Engineer: The chemical problem first. The target is ASCH domain-containing protein, and the chosen site mixes strands, helices and loops. Greasy and aromatic side chains sit among lysines and arginines, with acidic residues close by. A binder has to cover the greasy parts, satisfy the polar groups and avoid setting like charges against each other. The two chains, each numbered from its first residue:

Target sequence: MKSIKFRENLSKLILQGEKDTTWRLFDDKDLTEGDVLNFLVWETGEEFATAKIIDVKETTFQNLTEEDWAGHEKFVSDEEMYKRYTEYYKREVTPDTKVKIIKFELV

Starting binder, a 79-residue minibinder: SIKELKREFYNHPYANTLIRKANVRGARVYKELGKEFTEEIAEEIVRKVVKEVGKKMPDFDPNDLAEIVMAEVMEPPKQ

Predicted starting complex, target first:
Amino acid sequence: MKSIKFRENLSKLILQGEKDTTWRLFDDKDLTEGDVLNFLVWETGEEFATAKIIDVKETTFQNLTEEDWAGHEKFVSDEEMYKRYTEYYKREVTPDTKVKIIKFELV
Amino acid sequence: SIKELKREFYNHPYANTLIRKANVRGARVYKELGKEFTEEIAEEIVRKVVKEVGKKMPDFDPNDLAEIVMAEVMEPPKQ
Repeated sequence: MKSIKFRENLSKLILQGEKDTTWRLFDDKDLTEGDVLNFLVWETGEEFATAKIIDVKETTFQNLTEEDWAGHEKFVSDEEMYKRYTEYYKREVTPDTKVKIIKFELV
Repeated sequence: SIKELKREFYNHPYANTLIRKANVRGARVYKELGKEFTEEIAEEIVRKVVKEVGKKMPDFDPNDLAEIVMAEVMEPPKQ
């Protein structure tokens, strides 16, 4: 079973039903519709949920739609968003960078 | 290929145990060391867990297990 990690604050949003979407850049796990995932808390390594991927869409940051944002936490600004993803992946992130939009349902 | 190796790994009944043990131990040590947590320390943790759990995964090369698990432990949190 594939695993992905979230910071503790995001794990709480997921458990409360407020977050049902995650965005992935440079997906090296080949996250695919129908996959069942183990969700881990990054700070502790502990499992907090099991989820099924119900939809996968590829787009770019500049082409994100209101539907793509639904169920995803917001950033203070686009500049802060690009900075954060650049720090996560240690690669340049721009409006043209591809984004995998993953919608999931807890099981 | 590495894709095929990962597919076989994630289908193994002990794969999640291996990943979980490595992440829990890695997070514990990271919490204590902070900035002093290095890739070398992470690899030491990973290889110990691979030695323990890899006994249940005899068809996998321990070096391949360590490489896969290192990628899991070093993966940053996502949004």

Analyst: One caution covers everything here: the structures and the binding outcomes alike are computed, and none has been measured. In the starting model, binder helix 2 lies along target Leu40 to Glu47, with binder Asn23 hydrogen-bonded to target Lys5. Binder Glu72 and Glu75 form salt bridges with target Lys29, and the binder's C-terminal tail, Pro76 to Gln79, runs past target Phe6, Trp42 and Tyr88. The starting design is the first reference.

Engineer: Trial 1 is E72K. Binder Glu72, in helix 4, has a salt bridge with target Lys29 and a backbone hydrogen bond to target Lys5. Does the E72K variant still hold onto the target as well as before?

Analyst: No, it is predicted to hold on far less well, and the reference stays. The model no longer settles on a trustworthy arrangement, so there are no new contacts to read. A likely reason is charge: the replacement puts a lysine where an acid had faced target Lys29.

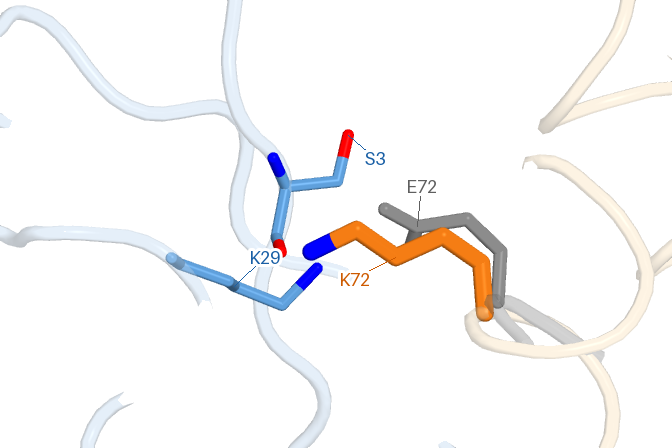
E72K with target Ser3 and Lys29, the variant laid onto the earlier design's pose; the old side chain is gray, the new one orange and the target's residues blue. Here and below, any dashes link polar atoms that lie close in one sampled model; the description keeps to bonds found in a majority of the models.

Engineer: Trial 2 is R28K. Binder Arg28 is in helix 2 and has no steady contact with the target. Would you kindly tell me whether the R28K variant is a gain or a loss for binding, in your view?

Analyst: Seemingly a gain, by the prediction, and a plain one. R28K is carried forward into the new reference. Lys28 touches nothing on the target either. The new contacts are elsewhere: binder Asn16 bonds through its side chain to the backbone of target Met1, and binder Gln79 hydrogen-bonds to target Arg84. Why a distant, charge-preserving replacement should bring these is not something the contacts explain.

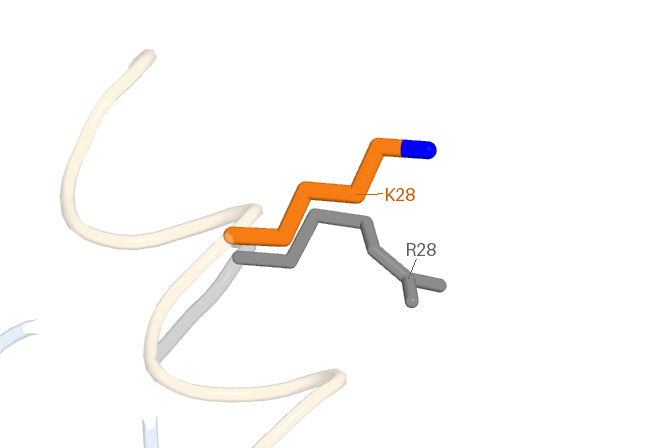
R28K on binder helix 2, with no target residue close enough to be drawn.

Engineer: Trial 3 combines I19P, A27F and E72N. Binder Ile19 lies lightly against target Ser3 and Leu40, binder Ala27 sits on target Thr44, and Glu72 has the contacts described before. Does this set render the binder less effective at binding the target?

Analyst: Yes, far less effective in the prediction, so the reference is unchanged. Again no dependable arrangement emerges. Proline commonly disrupts a helix, phenylalanine is much bulkier than alanine, and asparagine lacks glutamate's charge. Any of these could hurt, and the trial cannot say which did.

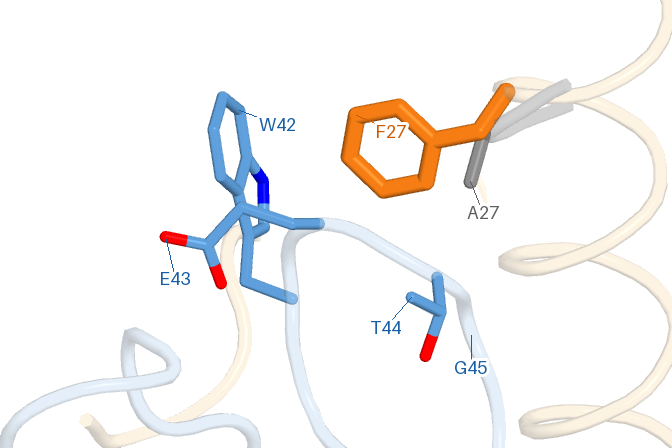
A27F with target Trp42, Glu43, Thr44 and Gly45, the variant laid onto the earlier design's pose.

Engineer: Trial 4 is E72D, which keeps the negative charge on a shorter side chain. Could E72D weaken the interaction with the target?

Analyst: Yes, the prediction is that it weakens it, though without the collapse seen with lysine. The reference stays. Asp72 keeps both the salt bridge with target Lys29 and the backbone bond to target Lys5. Elsewhere, binder Asn16 loses its bond to target Met1, and binder Gln79 loses target Leu10 and Glu73 while gaining Tyr85. Perhaps the shorter acid fits less comfortably, but its own contacts don't show why.

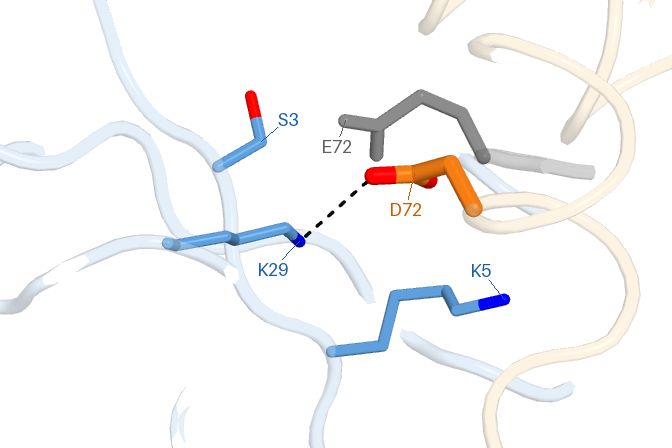
E72D with target Ser3, Lys5 and Lys29.

Engineer: Trial 5 combines N23D, E75Q and P77F. Binder Asn23 hydrogen-bonds to target Lys5 and rests on target Leu40. Binder Glu75 has a salt bridge with target Lys29 and a backbone bond to target Lys5. Binder Pro77 covers target Phe6, Arg7 and Trp42. Is complex formation with the target favoured or disfavoured by these three?

Analyst: Strongly disfavoured, according to the model, and the reference stands. The complex loses its defined arrangement. E75Q gives up a charge that had faced target Lys29, which is a plausible cost, but three replacements together leave the blame open.

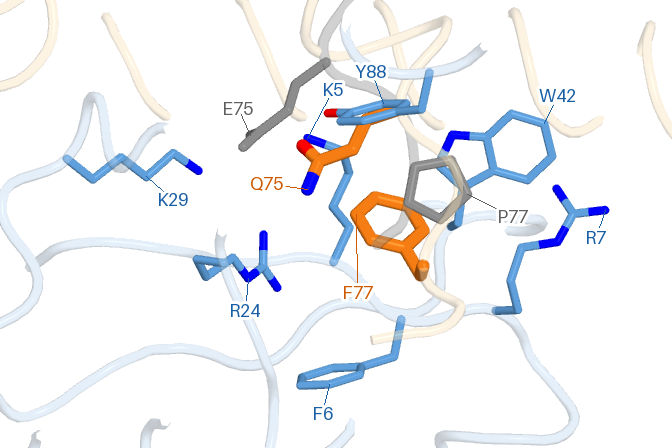
P77F and E75Q with target Lys5, Phe6, Arg7, Arg24, Lys29, Trp42 and Tyr88.

Engineer: Trial 6 takes N23D by itself. After N23D, how well does this binder bind?

Analyst: Probably much less well than before, on the computed evidence, so the reference is kept. No reliable placement survives. This single replacement is enough to undo the predicted complex, which leaves E75Q and P77F unjudged in the previous trial. The result is surprising, since an acid near target Lys5 should suit its charge. The contacts offer no explanation.

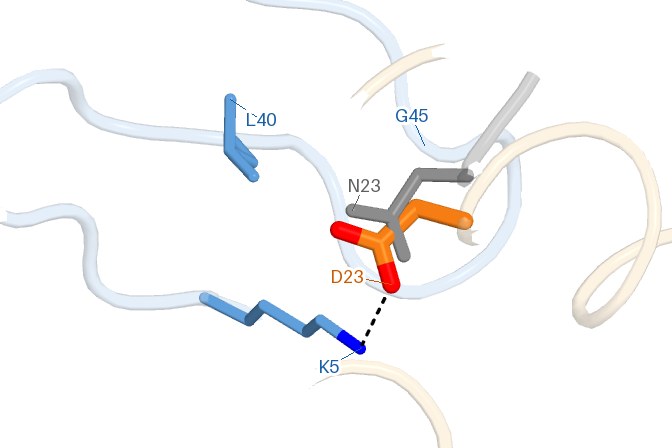
N23D with target Lys5, Leu40 and Gly45.

Engineer: Trial 7 pairs H12N with K78S. Binder His12, in a loop, has no steady target contact. Binder Lys78 forms a backbone-to-backbone hydrogen bond with target Lys5 and lies on target Arg24, Tyr88 and Tyr89. Does the H12N, K78S variant still hold onto the target as well as before?

Analyst: Yes, and even better, as predicted; both replacements enter the new reference. Asn12 still touches nothing. Ser78 keeps the backbone pairing and now sits on target Phe6. Nearby, binder Pro76 reaches target Tyr89, Pro77 exchanges target Phe6 for Tyr88, and Gln79 pairs backbone to backbone with target Trp23 while losing its bonds to target Lys19 and Glu73. Removing a lysine from beside target Arg24 probably relieves repulsion, though the pair was not tested separately.

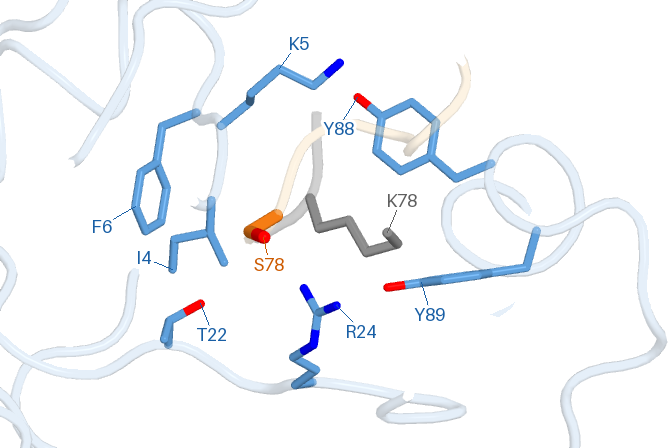
K78S with target Ile4, Lys5, Phe6, Thr22, Arg24, Tyr88 and Tyr89.

Engineer: Trial 8 combines N16D, I19V and R20I, all in binder helix 2. In this reference Asn16 only grazes target Met1 and Asn38, Ile19 grazes Ser3 and Leu40, and Arg20 grazes Gly45. Would you kindly tell me whether this variant is a gain or a loss for binding, in your view?

Analyst: Seemingly a gain, in the prediction, and all three are carried forward. Asp16 hydrogen-bonds to target Asn38 and to the backbone of target Met1. Val19 keeps the same light touch, Ile20 settles against target Leu40, and binder Val24 adds target Glu46. Greasy Ile20 beside greasy Leu40 is a sensible match, but the gain belongs to the set.

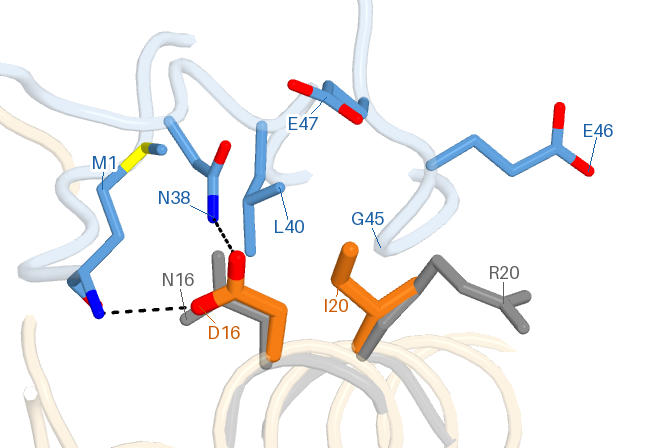
N16D and R20I with target Met1, Asn38, Leu40, Gly45, Glu46 and Glu47.

Engineer: Trial 9 combines D16S, E72D and S78A. Asp16 and Glu72 have the bonds already described. Ser78 pairs with the backbone of target Lys5, adds a side-chain bond to that backbone, and touches target Phe6. Does this set render the binder less effective at binding the target?

Analyst: No; about equally effective, by prediction, and the reference is retained. Ser16 keeps target Asn38 but loses Met1. Asp72 keeps its contacts, and Ala78 keeps the backbone pairing and Phe6 without the side-chain bond. Binder Glu75 also loses its backbone bond to target Lys5, and Gln79 leaves target Leu10. The surviving backbone pairing and salt bridge may be what hold the level, though offsetting effects could be hidden.

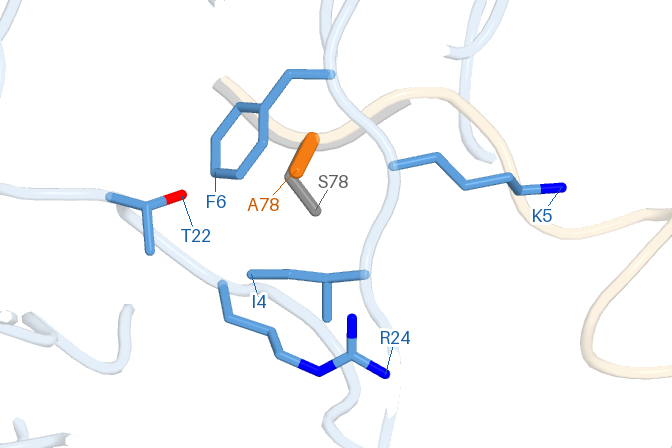
S78A with target Ile4, Lys5, Phe6, Thr22 and Arg24.

Engineer: Trial 10 combines D16N, V19I and S78K, at positions whose contacts in the reference we have just covered. Could this set weaken the interaction with the target?

Analyst: Yes, the model expects it to weaken it greatly, and the reference stays. Asn16 keeps target Asn38 but loses Met1, and Ile19 grazes the same residues as Val19. Lys78 retains the backbone pairing and lies on target Ile4, Phe6 and Arg24. Binder Gln79 gains a bond to target Tyr88 but loses Leu10 and its bond to Arg84. Like charge beside Arg24 is the likeliest suspect, though not an isolated one.

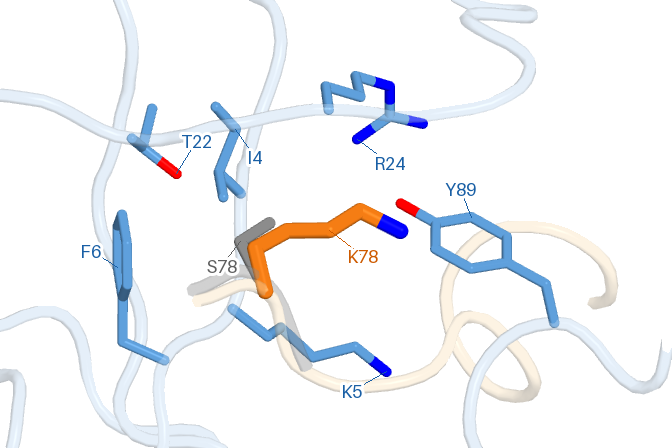
S78K with target Ile4, Lys5, Phe6, Thr22, Arg24 and Tyr89.

Engineer: Trial 11 is N23H. Asn23 hydrogen-bonds to target Lys5 and packs against target Leu40 and Gly45. Is complex formation with the target favoured or disfavoured by N23H?

Analyst: Disfavoured, in the prediction, though less drastically than with aspartate; the reference holds. His23 still lies against target Lys5, Leu40 and Gly45, but the hydrogen bond is gone, and binder Val24 loses target Glu46. The missing polar bond is a reasonable explanation here.

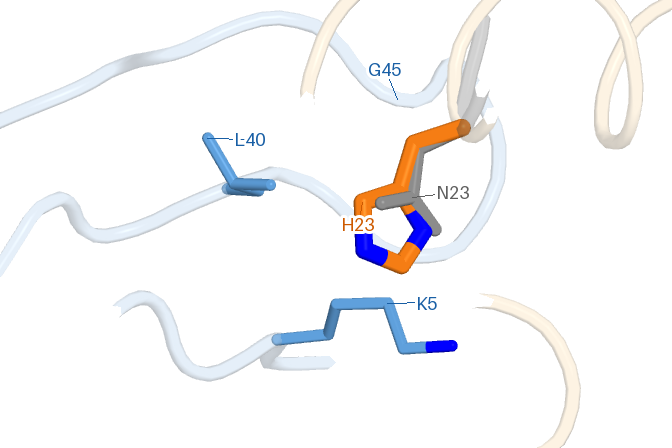
N23H with target Lys5, Leu40 and Gly45.

Engineer: Trial 12 pairs Y10N with Q79R. Binder Tyr10, in helix 1, pairs backbone to backbone with target Met1 and covers target Met1 and Lys2. Binder Gln79 nestles among target Leu10, Phe75, Arg84, Tyr85 and Tyr88, with hydrogen bonds to Thr22, Trp23, His72 and Arg84. After Y10N and Q79R, how well does this binder bind?

Analyst: Probably less well than before, by the model's estimate, so neither is kept. Asn10 holds the backbone pairing but leaves target Lys2. Arg79 gains a salt bridge with target Glu73, yet loses the backbone bonds to Thr22 and Trp23 and brings a positive charge close to target Arg84. That repulsion may contribute, with Y10N's share unknown.

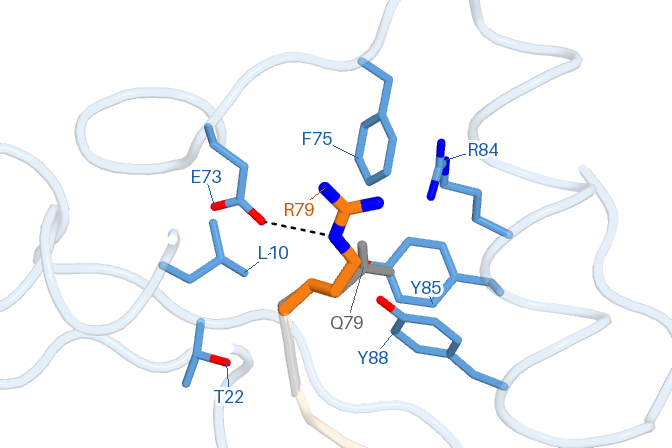
Q79R with target Leu10, Thr22, Glu73, Phe75, Arg84, Tyr85 and Tyr88.

Engineer: Trial 13 combines D16G, I20K and Y30M. Asp16 bonds to target Met1 and Asn38, Ile20 rests on target Leu40, and binder Tyr30 covers target Trp42. Does this variant still hold onto the target as well as before?

Analyst: Yes, just about as well, according to the prediction, and the reference does not change. Gly16 merely grazes its former partners. Lys20 still lies on target Leu40 and adds a salt bridge with target Glu47, while Met30 continues to cover Trp42. Binder Lys6 also gains a salt bridge with target Asp28. The new opposite-charge pairs may offset the lost Asp16 bonds.

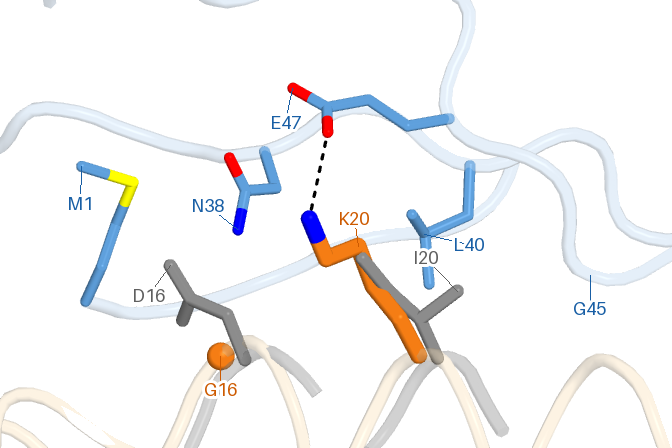
I20K and D16G with target Met1, Asn38, Leu40, Gly45 and Glu47.

Engineer: Trial 14 combines D16G, N23T and V24P. Asp16 and Asn23 have the bonds already given, and binder Val24 packs against target Gly45 and Glu46. Would you kindly tell me whether this variant is a gain or a loss for binding, in your view?

Analyst: Seemingly a large loss, as computed, and the reference stays. Gly16 has no steady contact, Thr23 only skims target Lys5, and Pro24 lightly meets Thr44 and Gly45. Binder Tyr30 comes off target Trp42, and binder Val73 and Glu75 lose their backbone bonds to target Lys5. A proline inside helix 2 could plausibly cause such wide disturbance, but N23T may share the blame.

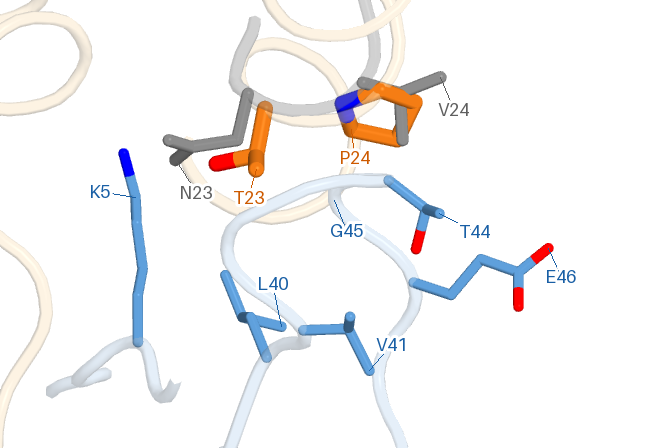
N23T and V24P with target Lys5, Leu40, Val41, Thr44, Gly45 and Glu46.

Engineer: Trial 15 combines Y10V, V24S and P77V. Tyr10 and Val24 are as described, and Pro77 now covers target Arg7, Trp42 and Tyr88. Does this set render the binder less effective at binding the target?

Analyst: Yes, far less effective in the prediction; the reference is kept. Val10 retains the backbone pairing with target Met1. Ser24 swaps its packing for a bond to the backbone of target Thr44, and Val77 even adds target Phe6. Binder Gln79, however, loses target Leu10 and Arg84. Trading greasy Val24 for a small polar residue may cost something, but the contacts don't account for so large a drop.

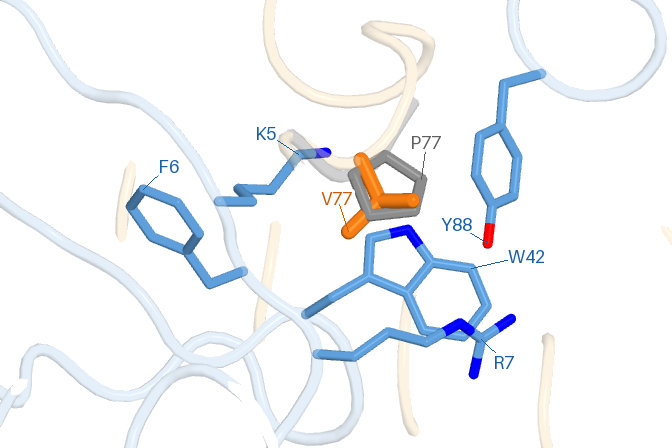
P77V with target Lys5, Phe6, Arg7, Trp42 and Tyr88.

Engineer: Trial 16 takes Y10V alone. Could Y10V weaken the interaction with the target?

Analyst: Unlikely; it is predicted to stay similar, and the reference remains. Val10 keeps the backbone pairing and its packing on target Met1, giving up only Lys2. The backbone bond probably matters more here than the aromatic ring. It also suggests that Y10V alone was not behind the previous trial's drop.

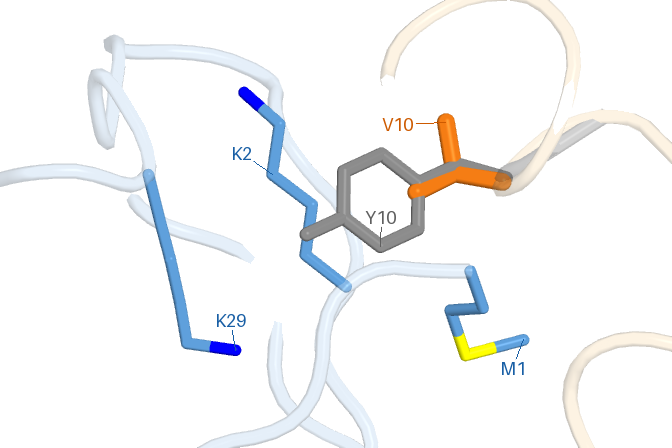
Y10V with target Met1, Lys2 and Lys29.

Engineer: Trial 17 pairs Y10D with N23Q, at two positions whose contacts are unchanged in the reference. Is complex formation with the target favoured or disfavoured by the pair?

Analyst: Disfavoured, the model suggests, so the reference stands. Asp10 keeps the backbone pairing and target Met1. Gln23 keeps its hydrogen bond to target Lys5 but leaves Leu40, and binder Ser78 loses its side-chain bond to the Lys5 backbone. Glutamine's extra length may suit this spot less well, though Y10D could also contribute.

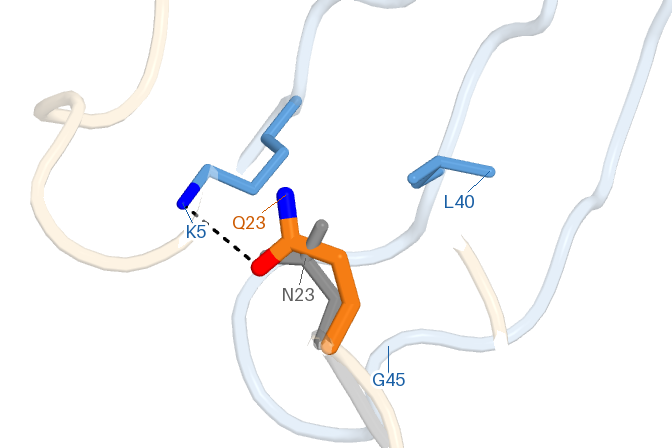
N23Q with target Lys5, Leu40 and Gly45.

Engineer: Trial 18 combines Y10F, P76Y and P77F. Tyr10 and Pro77 are as before, and binder Pro76 packs against target Tyr88 and Tyr89. After these three, how well does this binder bind?

Analyst: Probably far less well than before, on the prediction, and the reference is unchanged. The model finds no convincing arrangement. Two large aromatic rings replacing compact prolines may crowd the tail, but the trial can't separate them from each other or from Y10F.

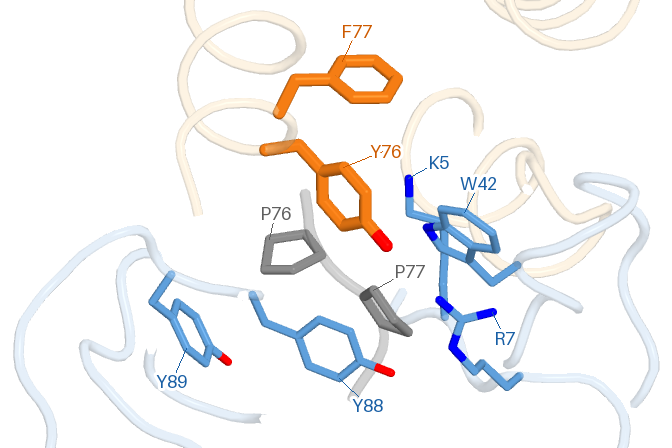
P77F and P76Y with target Lys5, Arg7, Trp42, Tyr88 and Tyr89, the variant laid onto the earlier design's pose.

Engineer: Which design is the overall best, then?

Analyst: The one from trial 8, carrying R28K, H12N, K78S, N16D, I19V and R20I. It is predicted to bind far better than the start, and its modelled interface is confident.

Final binder sequence: SIKELKREFYNNPYADTLVIKANVRGAKVYKELGKEFTEEIAEEIVRKVVKEVGKKMPDFDPNDLAEIVMAEVMEPPSQ

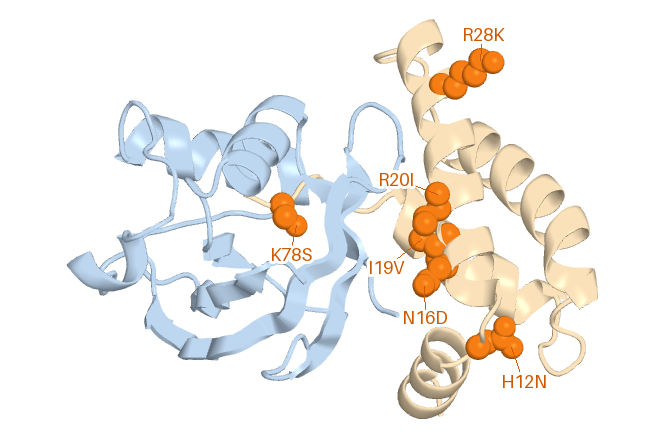
The whole final complex, target pale blue and binder pale orange, with the side chains that differ from the start shown as orange spheres.

Engineer: What does this target want from a binder?

Analyst: The predictions favor a few firm anchors. At binder position 23, keep asparagine, near target Lys5 and Leu40: aspartate and histidine each lose ground alone, and the sets with glutamine or threonine also fall. At position 72, they favor glutamate facing target Lys29. Aspartate is weaker alone, though one combination carrying it holds level, and lysine is to be avoided.

In the tail, position 78 does best with a small, uncharged side chain. Serine and alanine both appear in good sets, while lysine beside target Arg24 looks unfavorable. Compact prolines at 76 and 77 cover target Trp42, Tyr88 and Tyr89; every set that changes them fails, though none tests them alone. Glutamine at 79 suits its mixed pocket, and arginine there is doubtful.

Other positions are more forgiving. At 10, the backbone bond to target Met1 survives every replacement whose pose can be read, and valine serves about as well as tyrosine. At 16, aspartate makes good bonds, but serine and glycine appear in sets that hold level. At 20, either isoleucine against Leu40 or lysine, which also reaches Glu47, looks workable. Methionine can stand in for tyrosine at 30, at least in one level set. Within helix 2, it seems wise to avoid proline and to keep valine at 24 and alanine at 27, though those warnings come only from combined replacements.